Client: What part of the target does this nanobody cover? The target is a polyketide cyclase from Bacteroidales, possibly a single domain of it.

Target sequence: MDKQIKSTICATLNCNIQTVWKVVTSLNDYSWRSDIVSISFSDKRHFTERNSDDIITHFIVRVFEPYSQYSFDLDNKNLYGTWTGYFKQVDTKTEIKFIEMISVKKWWLYPFAKWYLKKQQKQYVSDLQRKCERYE

Starting nanobody: EVQLVESGGGLVQPGGSLRLSCAASGGTFGREVIGWFRQAPGKEREFVAAIDAVDGTTAYADSVKGRFTISADNSKNTAYLQMNSLKPEDTAVYYCAKIMNFGATDWGQGTLVTVSS

Backbone model:
Amino acid sequence: MDKQIKSTICATLNCNIQTVWKVVTSLNDYSWRSDIVSISFSDKRHFTERNSDDIITHFIVRVFEPYSQYSFDLDNKNLYGTWTGYFKQVDTKTEIKFIEMISVKKWWLYPFAKWYLKKQQKQYVSDLQRKCERYE
Amino acid sequence: EVQLVESGGGLVQPGGSLRLSCAASGGTFGREVIGWFRQAPGKEREFVAAIDAVDGTTAYADSVKGRFTISADNSKNTAYLQMNSLKPEDTAVYYCAKIMNFGATDWGQGTLVTVSS
Repeated sequence: MDKQIKSTICATLNCNIQTVWKVVTSLNDYSWRSDIVSISFSDKRHFTERNSDDIITHFIVRVFEPYSQYSFDLDNKNLYGTWTGYFKQVDTKTEIKFIEMISVKKWWLYPFAKWYLKKQQKQYVSDLQRKCERYE
Repeated sequence: EVQLVESGGGLVQPGGSLRLSCAASGGTFGREVIGWFRQAPGKEREFVAAIDAVDGTTAYADSVKGRFTISADNSKNTAYLQMNSLKPEDTAVYYCAKIMNFGATDWGQGTLVTVSS
């Protein structure tokens, strides 16, 4: 059994929920993401991301409930797991809660994995916040 | 781009010691995890030890625990592997690499360690 790492990030974004949902779920407009080079997809349920280190991650969408919940499985050469995002409109802003549950494929990655996971979550949310500021 | 260069390999008798160095150029370690790996003839490359250069978190393969010590000096952009109580089974080419995005990248060219009578 591979050990699992859970990491959660919460934030309040200065965008309405329709805008946040569109930005997060778009497979065509990923220019706001600083951590990836490209997204390729055959349909809305299956897509891949290529990062700057040429690592390709495969995604399978599990839940797509507009303006409420988005989740997918993810897998690459180093890890696999799930990403779940919860969204809630609060006045003119959007509260988000993103949860990742990840298992590393190489045991020696485990002591470092929580830090890497949190770093990636922070980068994602920071990019999202910047994108939202352009709408406000 | 950061380039990693290993040094410090050589021939040593069983029970001896060596200190390997992994120097970074073209950048700084920053918040990096640096790992040592080794490959004996006819075998796959295997993990030896790793260190987070900032918080000091380490990992060691069971086969080297208590004998090898990894350390880092950020002012010199260098990681070290102190190898004590060396055994013939430790004979291999030793490589350092950055561990980032949950994988090892930016491999050095390797330094040969031979443990023999």

Consultant: It covers a largely helical, aromatic surface that includes the target's W107, W108, F112 and Y116. Alongside lie strand residues I55 and L79 and loop residues D53 and N78. The nanobody's framework meets the two tryptophans, CDR1 and CDR2 lie against F112, and CDR3 reaches across to the strands and loops. Numbering runs sequentially along each chain and follows no antibody scheme. Every structure and outcome here is a computed prediction, with no experiment to confirm it.

Client: Each candidate is compared with the best design so far, the reference, beginning with the starting nanobody. What does T105K in CDR3 do?

Consultant: It is expected to make a stronger binder, so this candidate becomes the reference. The threonine has no lasting contact with the target, whereas the lysine lies against the target's D53 and forms a salt bridge with it. A long, positively charged side chain probably suits this position because it can reach that carboxylate.

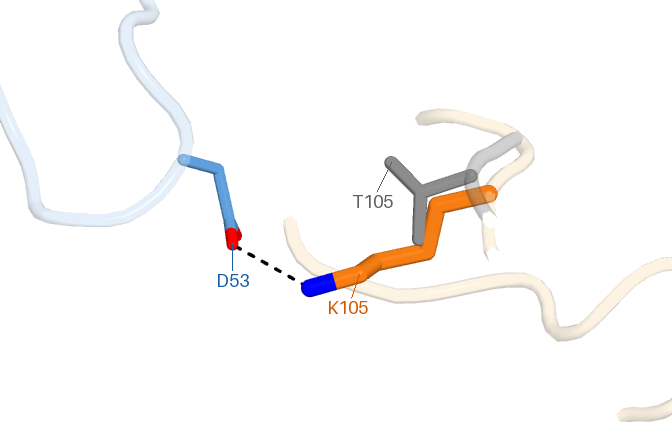
T105K near the target's D53, with the old side chain in gray, the new one in orange and target residues in blue. In every panel, a dashed line is a polar contact in that particular model; the discussion ignores those that don't recur across predictions.

Client: What about I99T, also in CDR3?

Consultant: That candidate is expected to be a weaker binder, and I99 stays. The isoleucine rests against the target's W108, while with threonine the prediction finds no reliable pose, so there are no new contacts to compare. A smaller, more polar side chain plausibly covers the tryptophan ring less well.

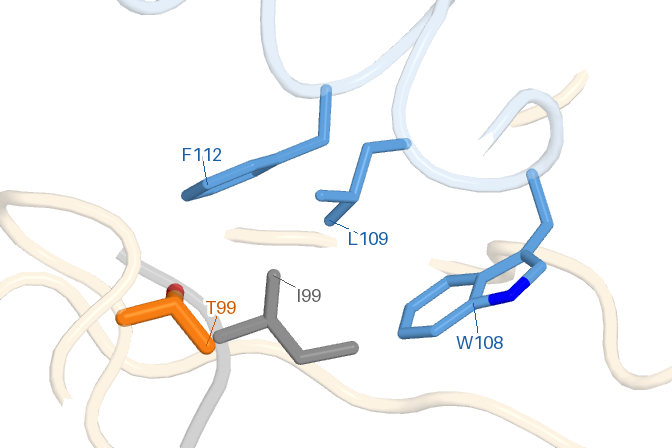
Close-up of I99T with the target's W108, L109 and F112.

Client: How does D52N in CDR2 fare?

Consultant: A stronger binder is expected, and the mutation is carried forward. Both aspartate and asparagine sit against the target's F112. Nearby, the target's W115 trades its contact with the nanobody's R31 for one with V54. The mutation removes a negative charge while keeping nearly the same shape, which may help here, though the contacts alone do not settle the cause.

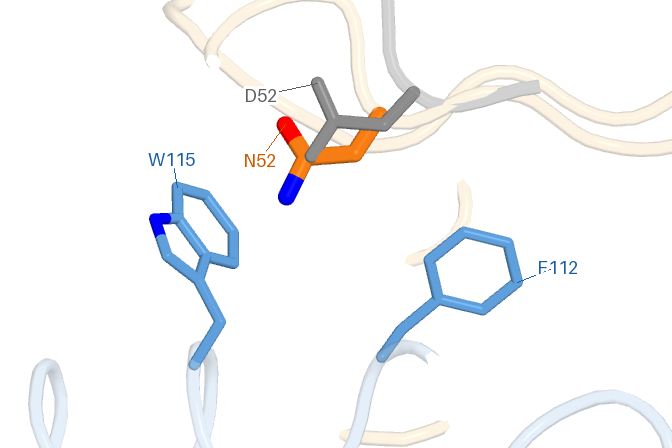
Position 52 changing from aspartate to asparagine beside the target's F112 and W115.

Client: And V33W in CDR1?

Consultant: It is expected to be a much weaker binder, so the reference keeps V33. The valine nestles among the target's F112, W115 and Y116, and with tryptophan no dependable pose emerges. The likely reading is that these three rings leave room for only a compact side chain.

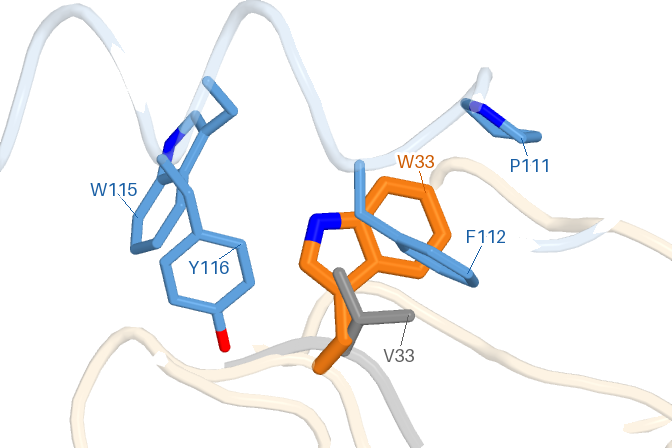
V33W shown with the target's P111, F112, W115 and Y116.

Client: What happens with V54D in CDR2?

Consultant: This one is expected to be a stronger binder and takes over as the reference. Valine simply touches the target's W115. Aspartate keeps that contact and adds a hydrogen bond to it. Tryptophan is mostly hydrophobic, but its ring NH is a donor, so a well-placed acceptor probably gains something that valine cannot.

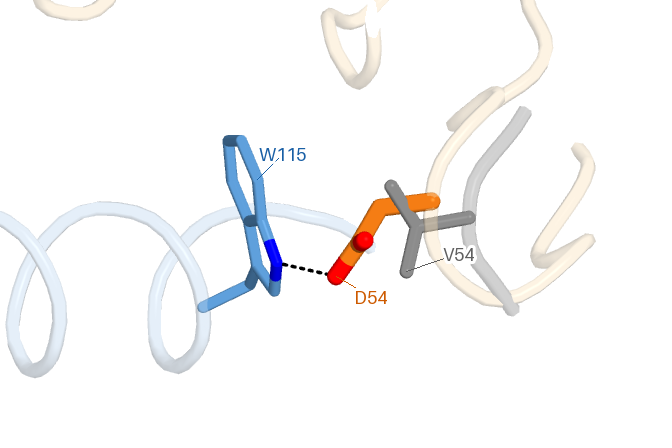
Close-up of V54D and the target's W115.

Client: What is the prediction for G103Q in CDR3?

Consultant: The candidate is expected to be a stronger binder, so the reference now carries T105K+D52N+V54D+G103Q. Glycine only grazes the target's N78, whereas glutamine hydrogen-bonds to it and lies against the target's I55. A hydrogen bond from the nanobody's N101 to the target's D53 disappears, but the exchange seems worthwhile. Glutamine offers both a short nonpolar stem and a polar tip, a plausible match for this mixed patch.

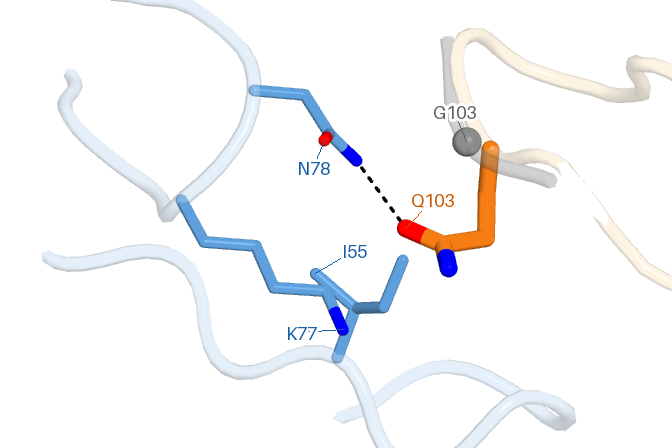
G103Q with the target's I55, K77 and N78.

Client: How about M100Q, in the same loop?

Consultant: It is expected to be about as strong a binder as the reference, which stays as it is. Methionine and glutamine each make only a glancing contact with the target's Y116. The side chain presumably contributes too little for this change in polarity to matter.

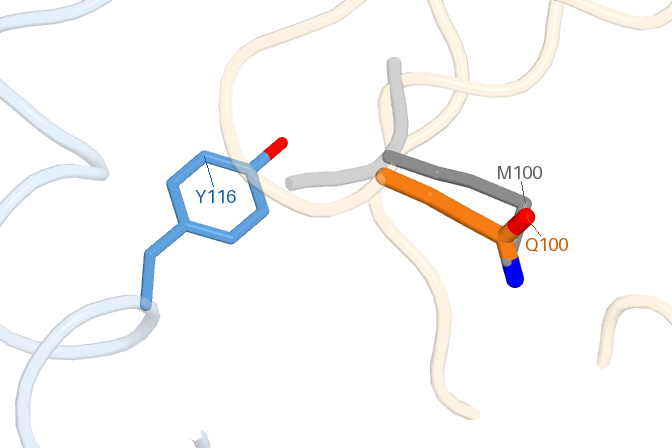
M100Q next to the target's Y116.

Client: And F102Y, also in CDR3?

Consultant: Predicted binding is essentially unchanged, and F102 is retained. The phenylalanine sits among the target's N78, L79, V104, L109, A113, Y116 and L117, and its backbone hydrogen-bonds to N78. Tyrosine keeps most of that packing, picks up the target's I102 and hydrogen-bonds to the backbone of A113, but gives up the L117 contact and the bond to N78. The pocket appears to accept either ring, with gains and losses roughly cancelling.

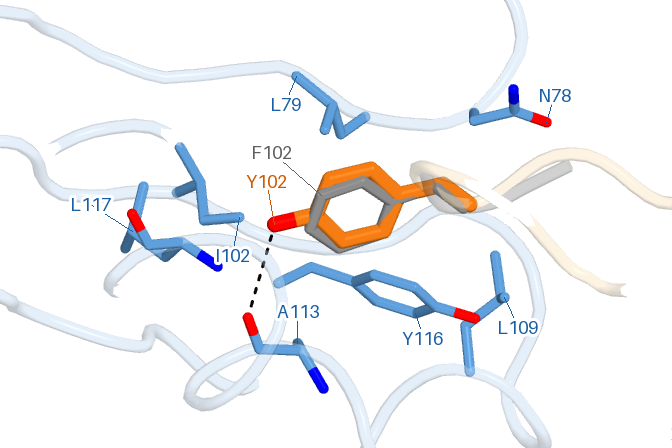
F102Y among the target's N78, L79, I102, L109, A113, Y116 and L117.

Client: What does R31G in CDR1 do?

Consultant: A weaker binder is expected, so the arginine remains. It only brushes the target's W115, and the glycine even makes a backbone hydrogen bond to the target's K119. However, the nanobody's D54 loses both its hydrogen bond and its packing with W115. R31 may therefore help indirectly by keeping the neighboring loop in place, or glycine may leave CDR1 too flexible.

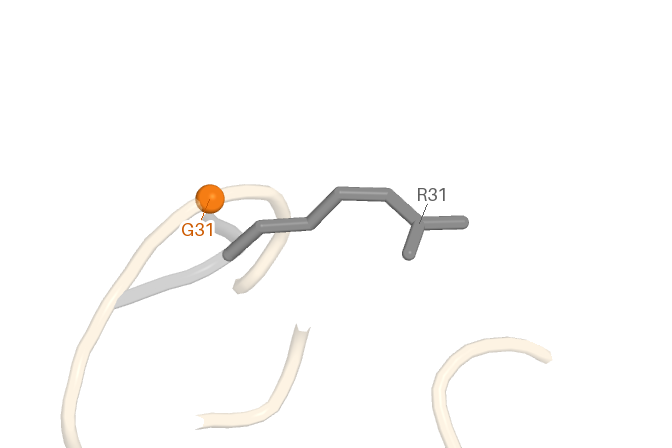
Close-up of R31G, with no target residue near enough to be drawn.

Client: How does I99Q compare?

Consultant: It is expected to be a weaker binder and is not kept. In the current reference, I99 contacts the target's W108 and Y116, with a backbone hydrogen bond to Y116. Glutamine instead bonds to the backbone of W108 and lies against W108, L109 and F112, and the whole pose shifts.

New links form, including a salt bridge from the nanobody's K98 to the target's D53. Others vanish, among them the salt bridge from the nanobody's E32 to the target's K119 and the contact of framework A61 with the target's W107. The polar side chain seems to find its partners at the cost of a better overall fit.

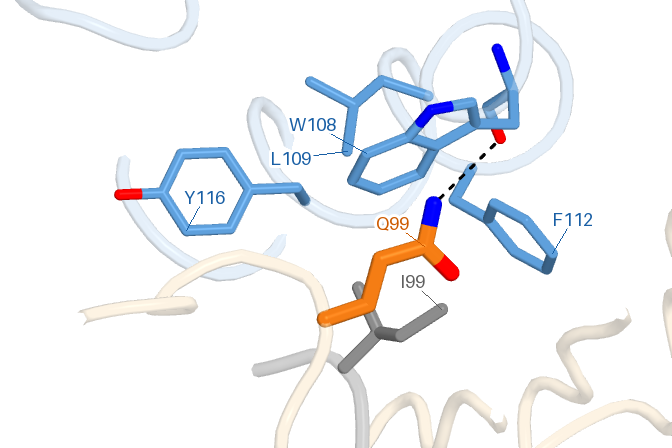
I99Q alongside the target's W108, L109, F112 and Y116.

Client: What about V33I?

Consultant: The expectation is a weaker binder, and valine stays. Isoleucine touches the same target residues, F112, W115 and Y116, but CDR3 contacts rearrange. The nanobody's F102 and Q103 lose contacts with the target's N78 and pick up its I102 and D53, respectively, while M100 gains a backbone bond to the target's Y116. Taken with the tryptophan result, this suggests a snug site where even one extra carbon disturbs the fit.

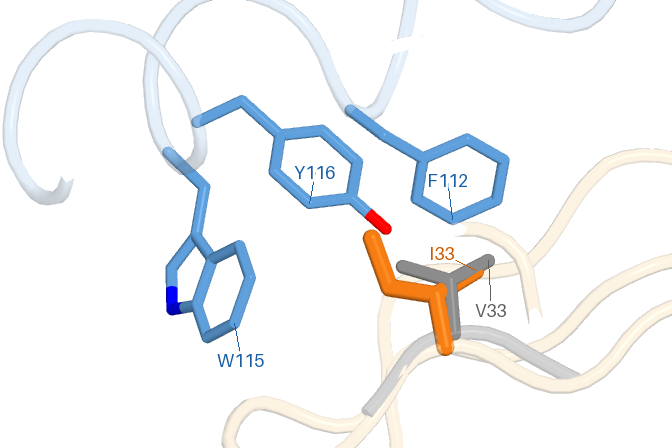
V33I with the target's F112, W115 and Y116.

Client: And A50Y in CDR2?

Consultant: That is expected to be a far weaker binder, so A50 is kept. Alanine lies against the target's F112. Tyrosine does too, and also touches the target's P111 and hydrogen-bonds to its backbone. Although some other packing is gained, the nanobody loses N52's contact with F112, D54's hydrogen bond to W115 and E32's salt bridge to K119. The large ring probably acts as a wedge, displacing its neighbors from their partners.

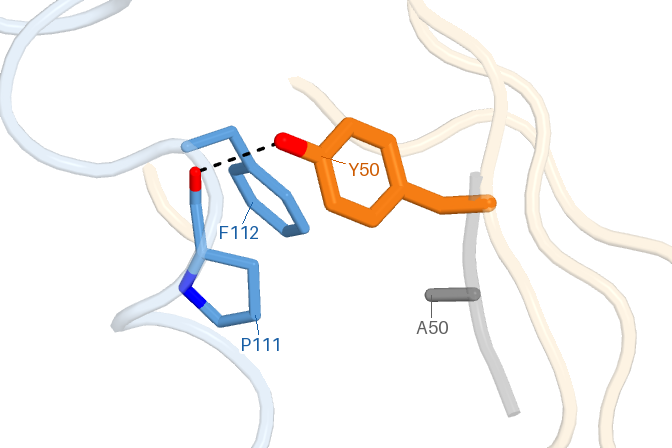
Close-up of A50Y with the target's P111 and F112.

Client: How does I99L fare?

Consultant: It is expected to be a weaker binder, leaving the reference unchanged. Leucine keeps the contact with the target's W108 and the backbone bond to Y116, but no longer packs against Y116. The nanobody's A61 also loses the target's W107. Since threonine, glutamine and leucine all fall short, the position seems to need isoleucine's particular shape as well as its hydrophobicity.

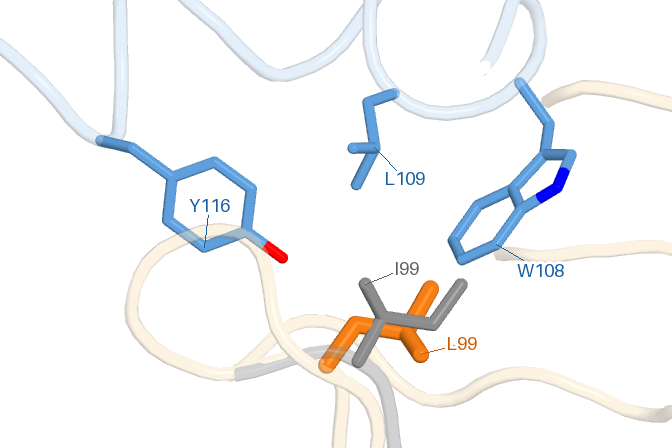
I99L beside the target's W108, L109 and Y116.

Client: What happens with N52D, which restores the starting residue?

Consultant: A much weaker binder is expected, so N52 stays. Asparagine now touches the target's F112 and W115, while aspartate reaches only F112. The nanobody's V33 loses W115 and Y116, and its E32 loses the salt bridge to the target's K119. New contacts from the nanobody's R31, F102 and Q103 apparently do not compensate.

This agrees with the earlier preference for a neutral residue here. The effect may be larger now because the nanobody also carries D54, and two nearby carboxylates could repel each other.

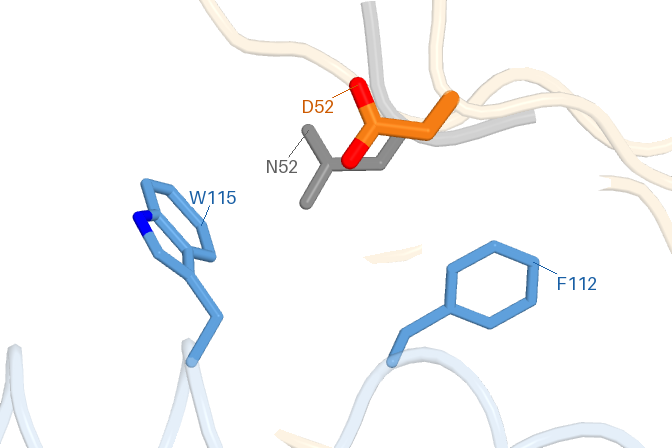
Position 52 changing from asparagine to aspartate beside the target's F112 and W115.

Client: What is the outlook for E32M in CDR1?

Consultant: The candidate is expected to be a weaker binder and is set aside. Glutamate forms a salt bridge with the target's K119, whereas methionine only skims the target's W115. In CDR3, F102 loses the target's L109 and Q103 loses its hydrogen bond to the target's N78. Removing the charge pair probably loosens the fit beyond CDR1 itself.

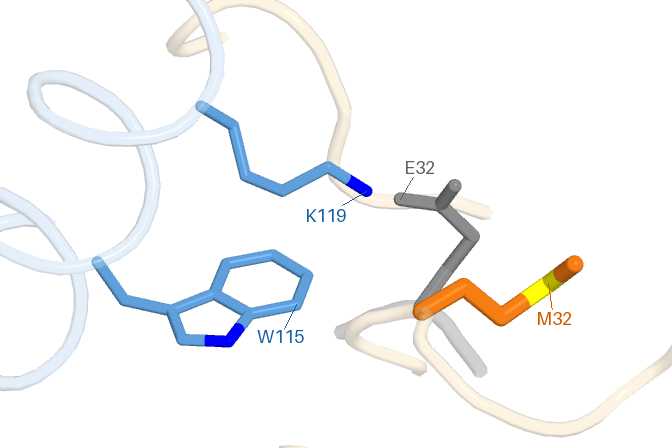
E32M with the target's W115 and K119.

Client: And K105Y?

Consultant: It is expected to give a weaker binder, so the lysine is retained. Tyrosine still lies against the target's D53, but offers a neutral hydrogen bond in place of the salt bridge. With lysine ahead of both threonine and tyrosine, the positive charge looks like the useful feature.

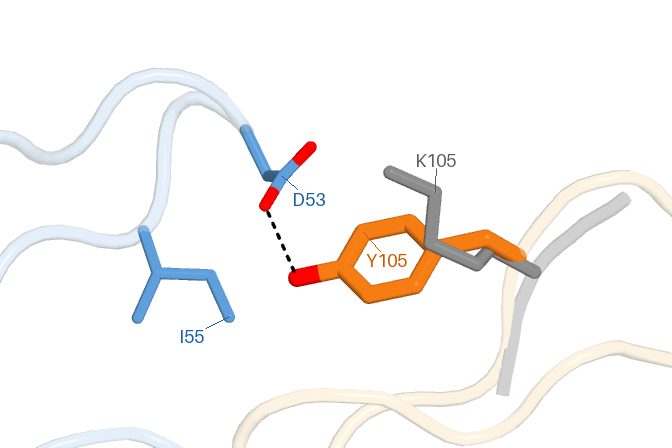
K105Y near the target's D53 and I55.

Client: What does D54P do?

Consultant: Here a weaker binder is expected, and D54 remains. Aspartate both touches and hydrogen-bonds to the target's W115, while proline makes no consistent target contact. The nanobody's F102 gains the target's I102, seemingly too little to make up for that. Neither proline nor valine has a side chain that can accept a hydrogen bond, which may explain why both trail aspartate.

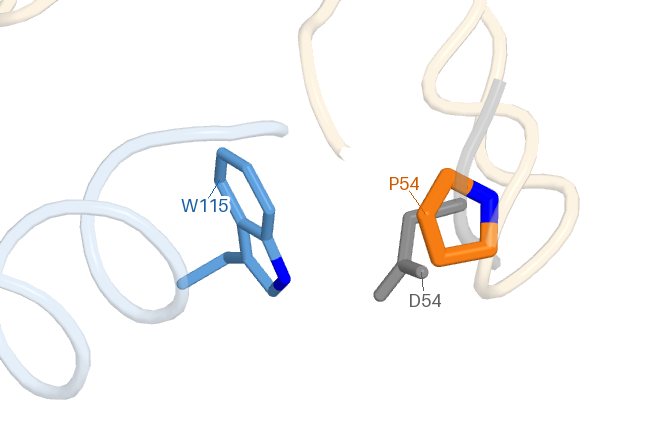
Close-up of D54P and the target's W115.

Client: How about E32L?

Consultant: It is expected to be a weaker binder, so E32 is kept. The salt bridge to the target's K119 goes, and leucine finds no stable partner. The nanobody's F102 gains the target's I102 but loses packing with N78 and L109, and Q103 again loses its bond to N78. The resemblance to methionine suggests that the missing negative charge is the shared problem.

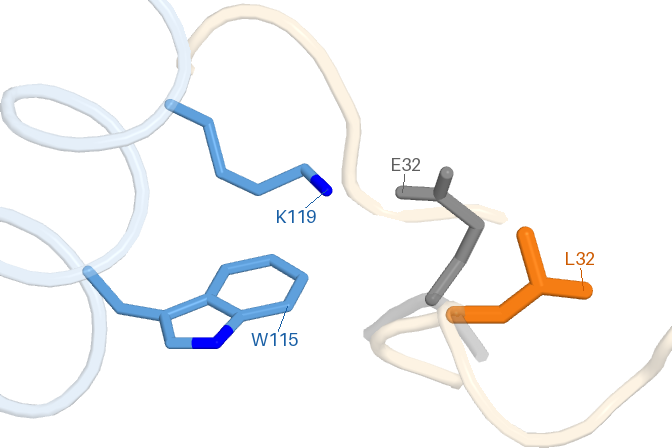
E32L with the target's W115 and K119.

Client: Which design comes out best overall?

Consultant: The one carrying D52N+V54D+G103Q+T105K. It is expected to be a far stronger binder than the starting nanobody, and its interface is predicted with confidence.

Final nanobody: EVQLVESGGGLVQPGGSLRLSCAASGGTFGREVIGWFRQAPGKEREFVAAINADDGTTAYADSVKGRFTISADNSKNTAYLQMNSLKPEDTAVYYCAKIMNFQAKDWGQGTLVTVSS

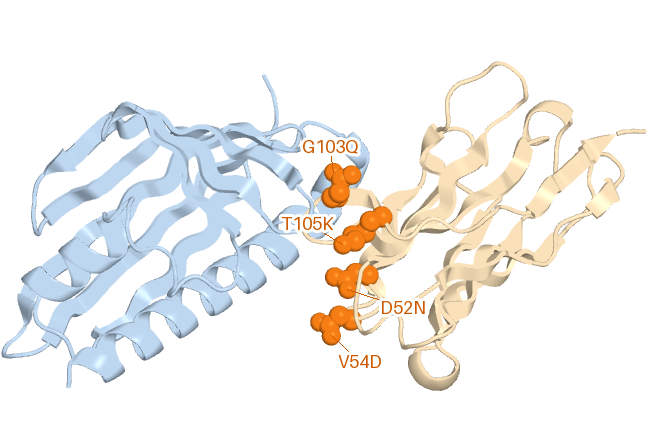
The whole final complex, with the target in pale blue, the nanobody in pale orange and side chains that differ from the start as orange spheres.

Client: So what does this target want from a binder?

Consultant: The predictions favor a closely fitted hydrophobic center with matched polar partners around it. In the center, they favor small residues at nanobody positions 33 and 50, valine and alanine, against the target's F112 and its neighbors. Isoleucine suits position 99 between the target's W108 and Y116, and either phenylalanine or tyrosine at 102 fills the pocket around the target's L79 and A113. Framework F37, F47 and A61 cover the target's W107 and W108, though no candidate varies them.

Around that center, the predictions favor a negative charge at 32 for the target's K119 and a positive one at 105 for its D53. They also favor neutral asparagine at 52, aspartate at 54 to bond with the target's W115, and glutamine at 103 for its I55 and N78. Position 100 tolerates methionine or glutamine.

They argue against extra bulk at 33 or 50, a negative charge at 52, glycine at 31, polar or differently branched residues at 99, and nonpolar residues at 32 or 54. A new hydrogen bond seems to help only when the surrounding fit survives.